The target is a Brachyspira antitoxin SocA-like Panacea domain-containing protein.

Target sequence: MSFYIKLCYEILEIFIIEDKYKNAVHYIIDKCKNPYKLGSIKLNKILLFTDGILLRKTGKTLTEDTYIKRQFGPVPKNILKILNILKNDNAIAIREGEKNNDARLFFSLKEPNISNLSSIEIDALYTFTMHIYNNFKAKEISDISYQFKIWDFLNIGDEVDLYPYFISEEAEITKEDIDWALSV

Starting minibinder sequence: MKKKLTPEEEEEFEEIALQLIKIGIVLLKILKRLESQGPSEENERLKRNVFRSFDYVGRLAARFVKKVLQ

A model of the two together, with the target as the first chain:
Amino acid sequence: MSFYIKLCYEILEIFIIEDKYKNAVHYIIDKCKNPYKLGSIKLNKILLFTDGILLRKTGKTLTEDTYIKRQFGPVPKNILKILNILKNDNAIAIREGEKNNDARLFFSLKEPNISNLSSIEIDALYTFTMHIYNNFKAKEISDISYQFKIWDFLNIGDEVDLYPYFISEEAEITKEDIDWALSV
Amino acid sequence: MKKKLTPEEEEEFEEIALQLIKIGIVLLKILKRLESQGPSEENERLKRNVFRSFDYVGRLAARFVKKVLQ
């Protein structure tokens, strides 16, 4: 197998993944018809929980992005790049707010393309989009991600592994499990 | 030498230690289940998540122990 053929497939895969990520972000923005109820914090959290649940259930995230620790919790490393792609494609408009982060407004200008998203990906996106968009203020949703206290030992800019959080959130640990772990 | 912890610090550090132990146990249970199921592309992907997570959690545990000893 030629090295160049393998490289071409790797480059194609990157574009396919980036296209899915772009379309997922556009879908979130389009579903959030009132731009004052979304904003950067909620957008990042919808992606965090969507990716985390998919990672737990299937072993893969939707975005395949790297999550980076920031002041208000983990954020996708490339979210600004994706938003710029959507803006430059005239798929969304972005208005900067008067305050940091929570004031940024996103407007969907076109119908999002979801044809390259699987049914499990769409279900996760819809579930977390509607749940977070309708039920939380930005501060409330930000505080939920800080409940995973072991992330406090990360420095700003460190990579965040979502897997330990999302596998532990629903796990039941018995006294027998603890005794077994201590015996090995 | 060792720094004395306030009662609030002791409670917080105990909570973090319990979180680390829980994660370690869950990762071991997942690994045992995956190994019992035999090889598949999906199981190997899930094993990679487990091993990556062990390495990640191990590094955080080391930072936590260092902070407690300071």

All structures and outcomes described here are computed predictions, not experimental measurements.

Trial 1 makes the binder swaps L27→W and L60→F, which are predicted to hinder binding severely. Beforehand, L27 rests against target Y163 and I167, and L60 against target I150, F153 and L154. The variant cannot be placed reliably on the target, perhaps because one or both hydrophobic sites lack room for an aromatic ring. The starting design is retained.

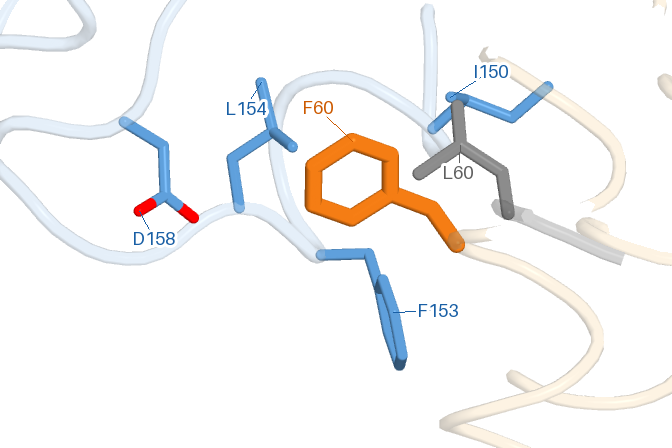
Binder L60→F beside target I150, F153 and L154, with the old side chain gray, the new one orange and target residues blue. Each close-up shows one of several predicted models, with close polar atoms joined by dashes; the text follows the consensus of the predictions, so the two can differ.

Trial 2 introduces Q19→A and F64→E, and predicted affinity decreases relative to the starting design. On binder helix 1, A19 touches target F153 but cannot make glutamine's hydrogen bond to the target K149 backbone. On helix 2, E64 still meets target F153, now setting a charge against an aromatic ring. Either change could account for the decline, and neither is kept.

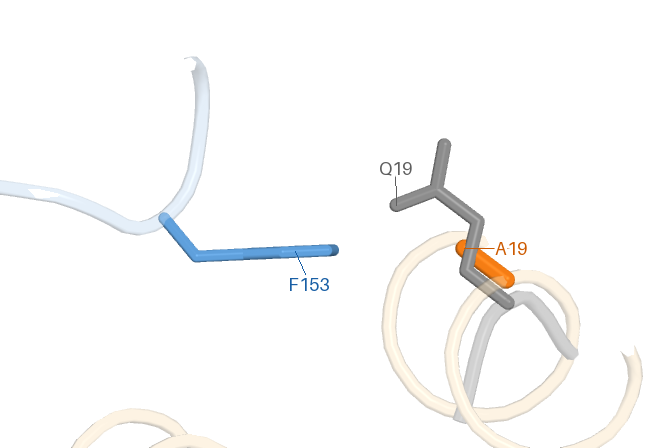
Binder Q19→A near target F153, with the old binder overlaid on the new pose.

With E12→Y and I25→Y in trial 3, the modelled complex seems more loosely bound. Y12 removes a negative charge near target D152 but only grazes the surface. I25 contacts target I173, D177, I178 and A181, whereas Y25 retains only D177, and the binder shifts position. The lost packing plausibly outweighs any relief of repulsion, and both swaps are dropped.

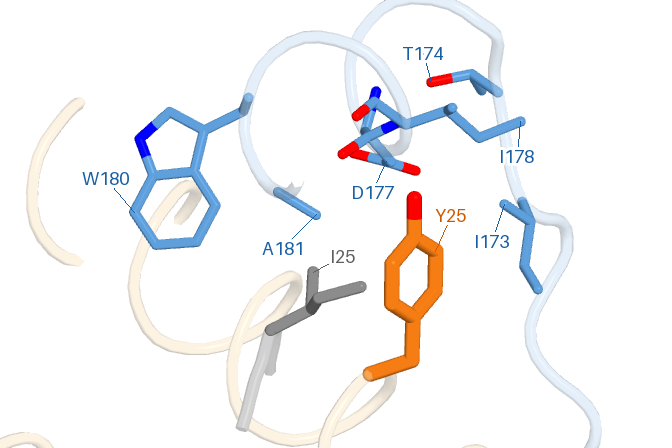
Binder I25→Y with target I173, D177, I178 and A181.

With L60→R and F64→L in trial 4, predicted binding comes out far weaker than for the starting design. Both original residues lie against target F153, and no dependable bound arrangement emerges without them. Placing arginine's charge among target I150, F153 and L154 is a likely cost, although it is not tested alone. The pair is discarded.

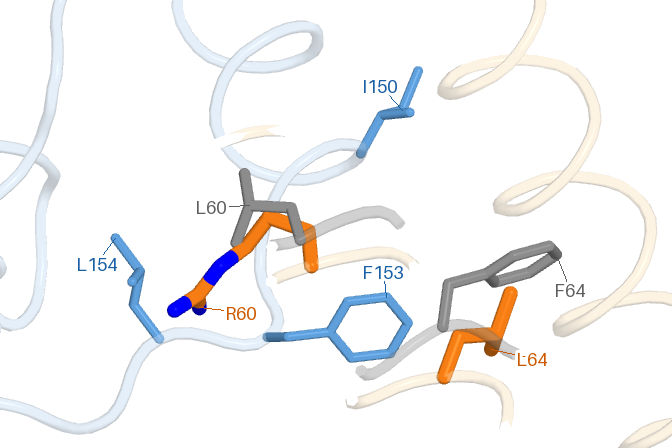
Binder L60→R and F64→L with target I150, F153 and L154.

In trial 5, Q19→E and L46→S are predicted to help binding. E19 preserves the hydrogen bond to the target K149 backbone, adds one to the I150 backbone, and lies against target F148 and K149. A carboxylate is well suited to accepting bonds from neighbouring backbone amides. Binder position 46 makes only glancing contact before and after, so E19 seems the likelier contributor. Both swaps are carried forward.

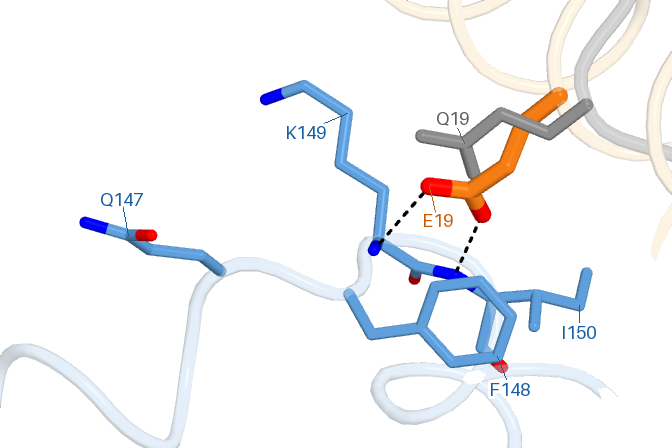
Binder Q19→E with target Q147, F148, K149 and I150.

Following R52→N and R63→F in trial 6, predicted affinity decreases sharply against the best design so far. These helix 2 arginines form salt bridges with target D161 and D158, respectively. Neither replacement carries a charge, which may explain why the variant has no credible placement on the target. Both arginines stay.

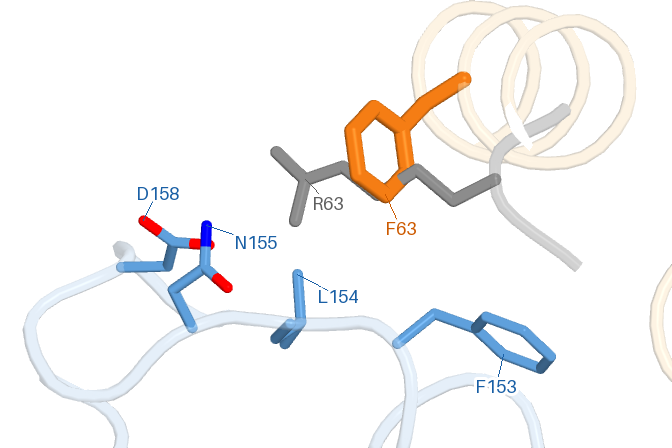
Binder R63→F with target F153, L154, N155 and D158.

With K22→M and S53→M in trial 7, the modelled complex seems much more loosely bound. K22 normally leans on target I173, and S53 on target P164. The new structure is too uncertain to show what the methionines touch, though a long side chain may crowd the space that serine occupies. Neither swap is adopted.

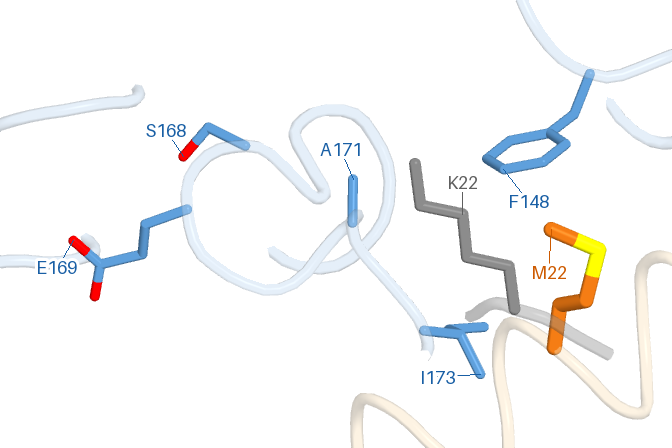
Binder K22→M with target F148, S168, A171 and I173.

With N49→R and S53→N in trial 8, computed binding comes out far weaker than for the best design so far. R49 keeps asparagine's contacts with the target G59 backbone and Y163, while N53 touches target Y163 as well as P164. Elsewhere, binder R52 loses its salt bridge to target D161, and binder L27 and R45 part from target I167 and K60. The larger residues may fit only by displacing their neighbours, and both are dropped.

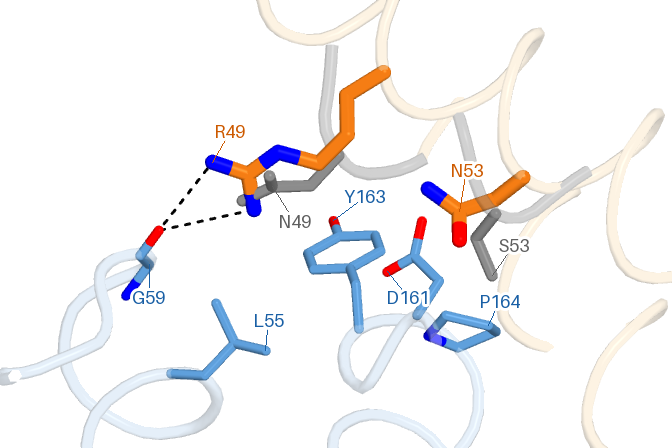
Binder N49→R and S53→N with target G59, D161, Y163 and P164.

In trial 9, I23→M and F64→L are predicted to help binding. Where I23 reaches only target F148, M23 also reaches I150, P164 and Y165, suggesting that a flexible, unbranched chain fills this hydrophobic pocket better. L64 maintains contact with target F153. Binder Y56 gains a hydrogen bond to target Y165, although binder E15 loses its salt bridge to target K149. Both swaps are carried forward, and the tolerance of L64 here points toward R60 as the problem in trial 4.

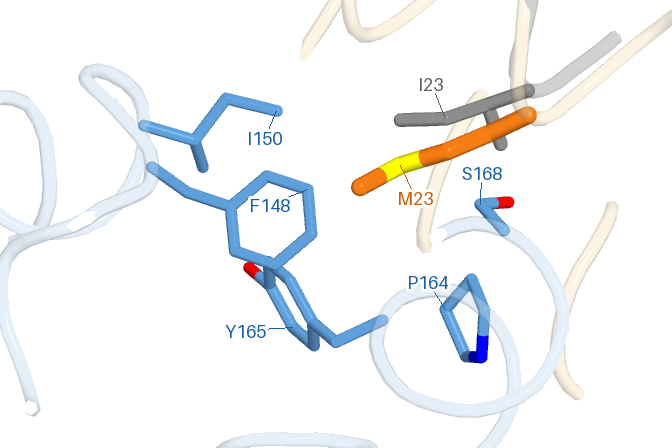
Binder I23→M with target F148, I150, P164 and Y165.

Following E12→F and E42→V in trial 10, predicted affinity increases over the best design so far. F12 settles against target D152 and F153, replacing a glutamate that merely skirts the like-charged D152. V42 meets target T58, whereas E42 has no consistent partner. Each swap trades a poorly engaged charge for nonpolar packing, so either may contribute. Both are carried forward.

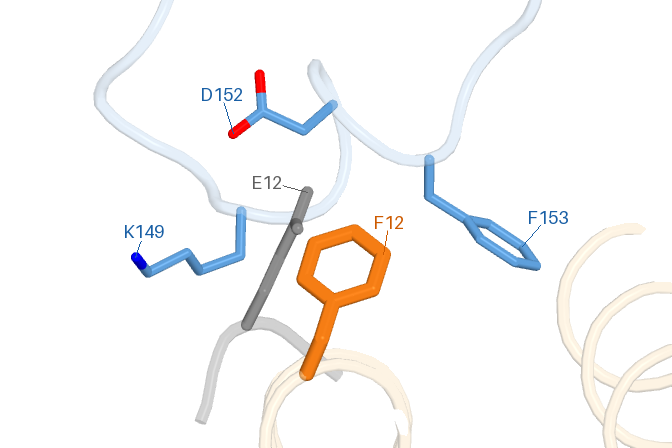
Binder E12→F with target K149, D152 and F153.

With F12→I and R52→K in trial 11, the modelled complex seems far more loosely bound. I12 gives up the ring's contacts with target D152 and F153 and just brushes K149. K52 remains positive but no longer forms the salt bridge to target D161. Reach and shape therefore appear to matter at one or both sites, beyond hydrophobicity or charge. Neither swap is kept.

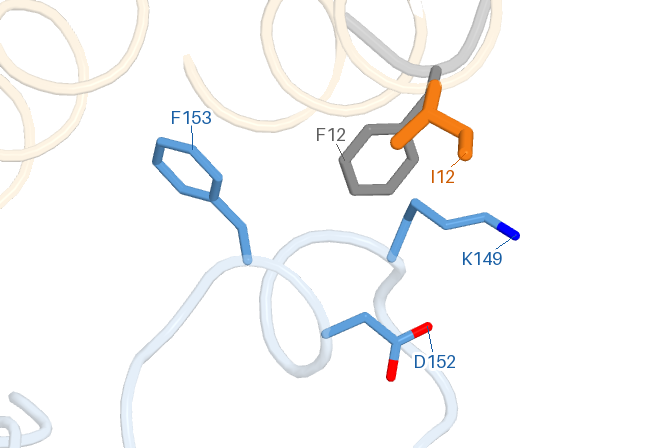
Binder F12→I with target K149, D152 and F153.

With M23→E and R45→E in trial 12, predicted binding comes out much weaker than for the best design so far. M23 occupies its hydrophobic pocket, while R45 hydrogen-bonds to the target T58 backbone and lies along target G59 and K60. Glutamate would probably be costly to bury at the first site and cannot donate the same bond at the second. No trustworthy bound structure results, and the pair is discarded.

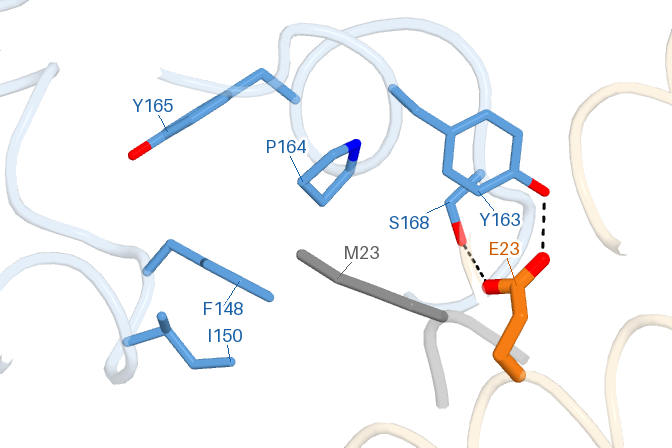
Binder M23→E with target F148, I150, P164 and Y165.

In trial 13, I25→F and R63→E are predicted to hinder binding. F25 keeps contact with target D177 and adds W180, but binder K22 separates from target I178. E63 still touches target F153 yet loses the salt bridge to D158. An acid near that aspartate may cost more than the new aromatic contact supplies. Both swaps are left behind.

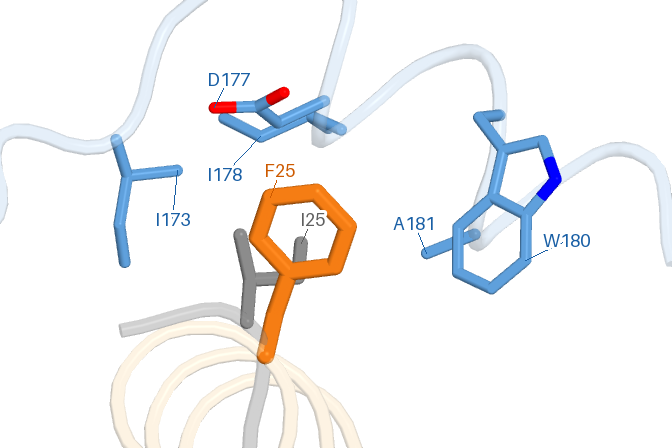
Binder I25→F with target I173, D177, I178 and W180.

Following L18→V and Y56→N in trial 14, predicted affinity decreases steeply. The shorter V18 no longer reaches target I178. Y56 spans target V160, D161, P164 and Y165 and hydrogen-bonds to Y165, whereas N56 touches only D161. Removing this broad aromatic contact is probably the larger loss, although the swaps are not separated. The best design so far is unchanged.

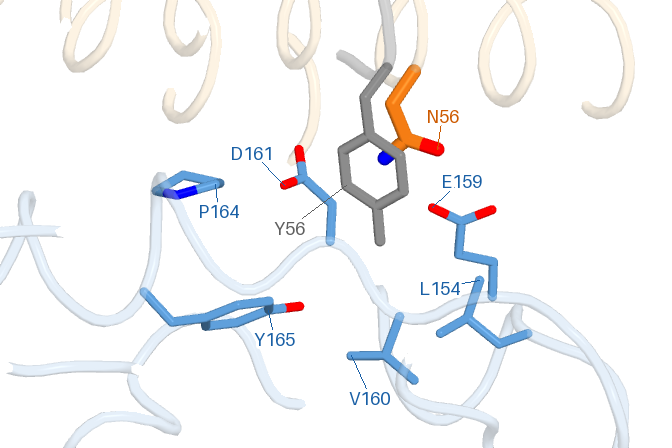
Binder Y56→N with target V160, D161, P164 and Y165.

With L27→W and K67→W in trial 15, the modelled complex seems much more loosely bound. W27 retains target I167 but loses Y163, while W67 touches target F153 as lysine does. Some contacts appear elsewhere, but binder E19 and M23 both lose their packing against target I150. As in trial 1, tryptophan may be too bulky for binder position 27. Neither swap is adopted.

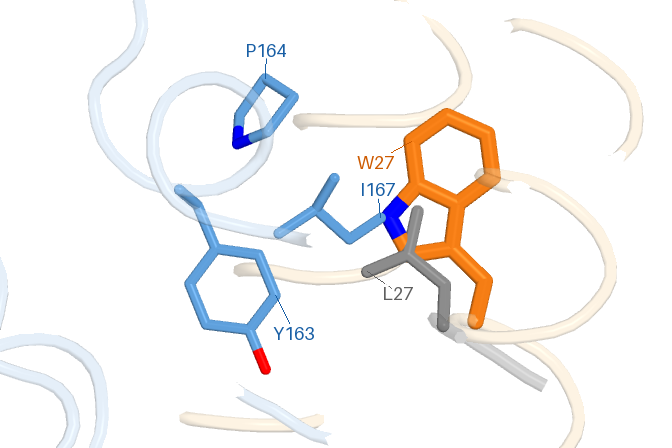
Binder L27→W with target Y163, P164 and I167.

With I25→Y and K67→W in trial 16, computed binding comes out weaker than for the best design so far. Y25 scarcely reaches target D177, and W67 gains no partner beyond target F153. Binder K22 and V26 both lose contact with target I173, suggesting that the tyrosine unsettles this stretch of helix 1. The swaps are dropped.

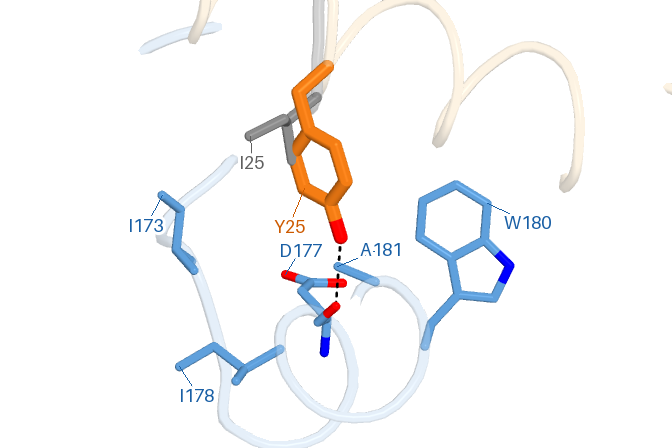
Binder I25→Y with target I173, D177, I178 and W180.

In trial 17, R63→L and K67→W are predicted to hinder binding. Both new residues still rest on target F153, but the salt bridge to target D158 disappears and binder L60 loses target L154. Trial 13 shows the same two losses, supporting the inference that packing alone does not replace R63. Neither swap is kept.

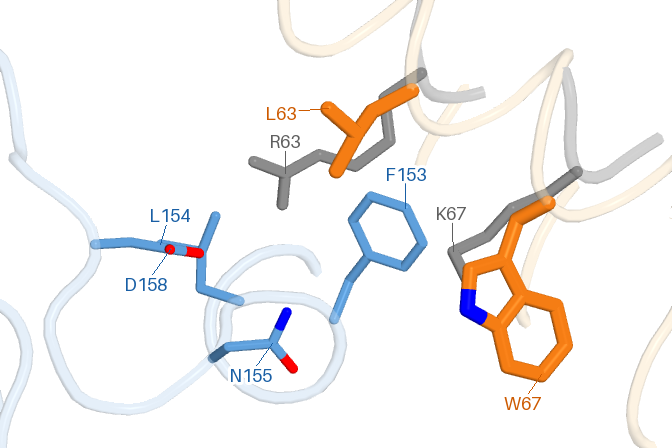
Binder R63→L and K67→W with target F153, L154, N155 and D158.

The best design overall comes from trial 10 and carries E12→F, Q19→E, I23→M, E42→V, L46→S and F64→L. It is predicted to bind far better than the starting design, and its interface is modelled with confidence.

Final sequence: MKKKLTPEEEEFFEEIALELIKMGIVLLKILKRLESQGPSEVNERSKRNVFRSFDYVGRLAARLVKKVLQ

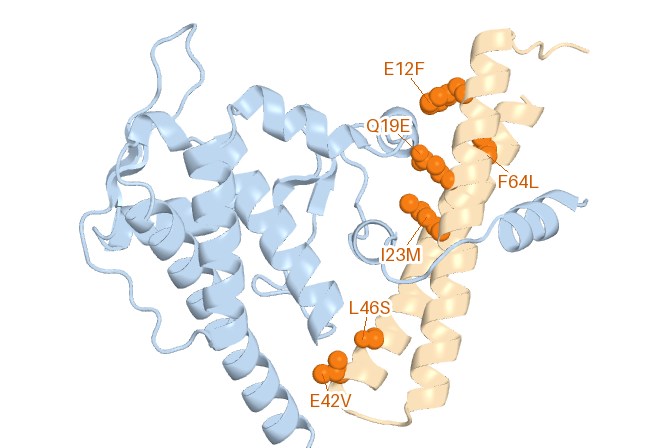
The whole final complex, with the target pale blue, the binder pale orange and side chains that differ from the start as orange spheres.

Against this target, the predictions favor a closely fitted hydrophobic face spread across two binder helices. At its centre, they favor a flexible M23 among target F148, I150, P164 and Y165, an aromatic Y56 that hydrogen-bonds to target Y165, leucines at binder positions 27 and 60, and a small S53. Binder F12 and L64 cover target F153, and binder V42 adds a small nonpolar contact with target T58. The favored polar anchors are binder E19 on the target K149 and I150 backbone, binder R45 and N49 on the target T58 and G59 backbone, and binder R52 and R63 opposite target D161 and D158.

Because the swaps come in pairs, preferences at single positions remain inferences. Within that limit, the predictions argue against charges at binder positions 23 and 60, aromatic rings at 25, 27 and 60, larger residues at 53, a smaller one at 56, and replacement of the arginines at 52 and 63.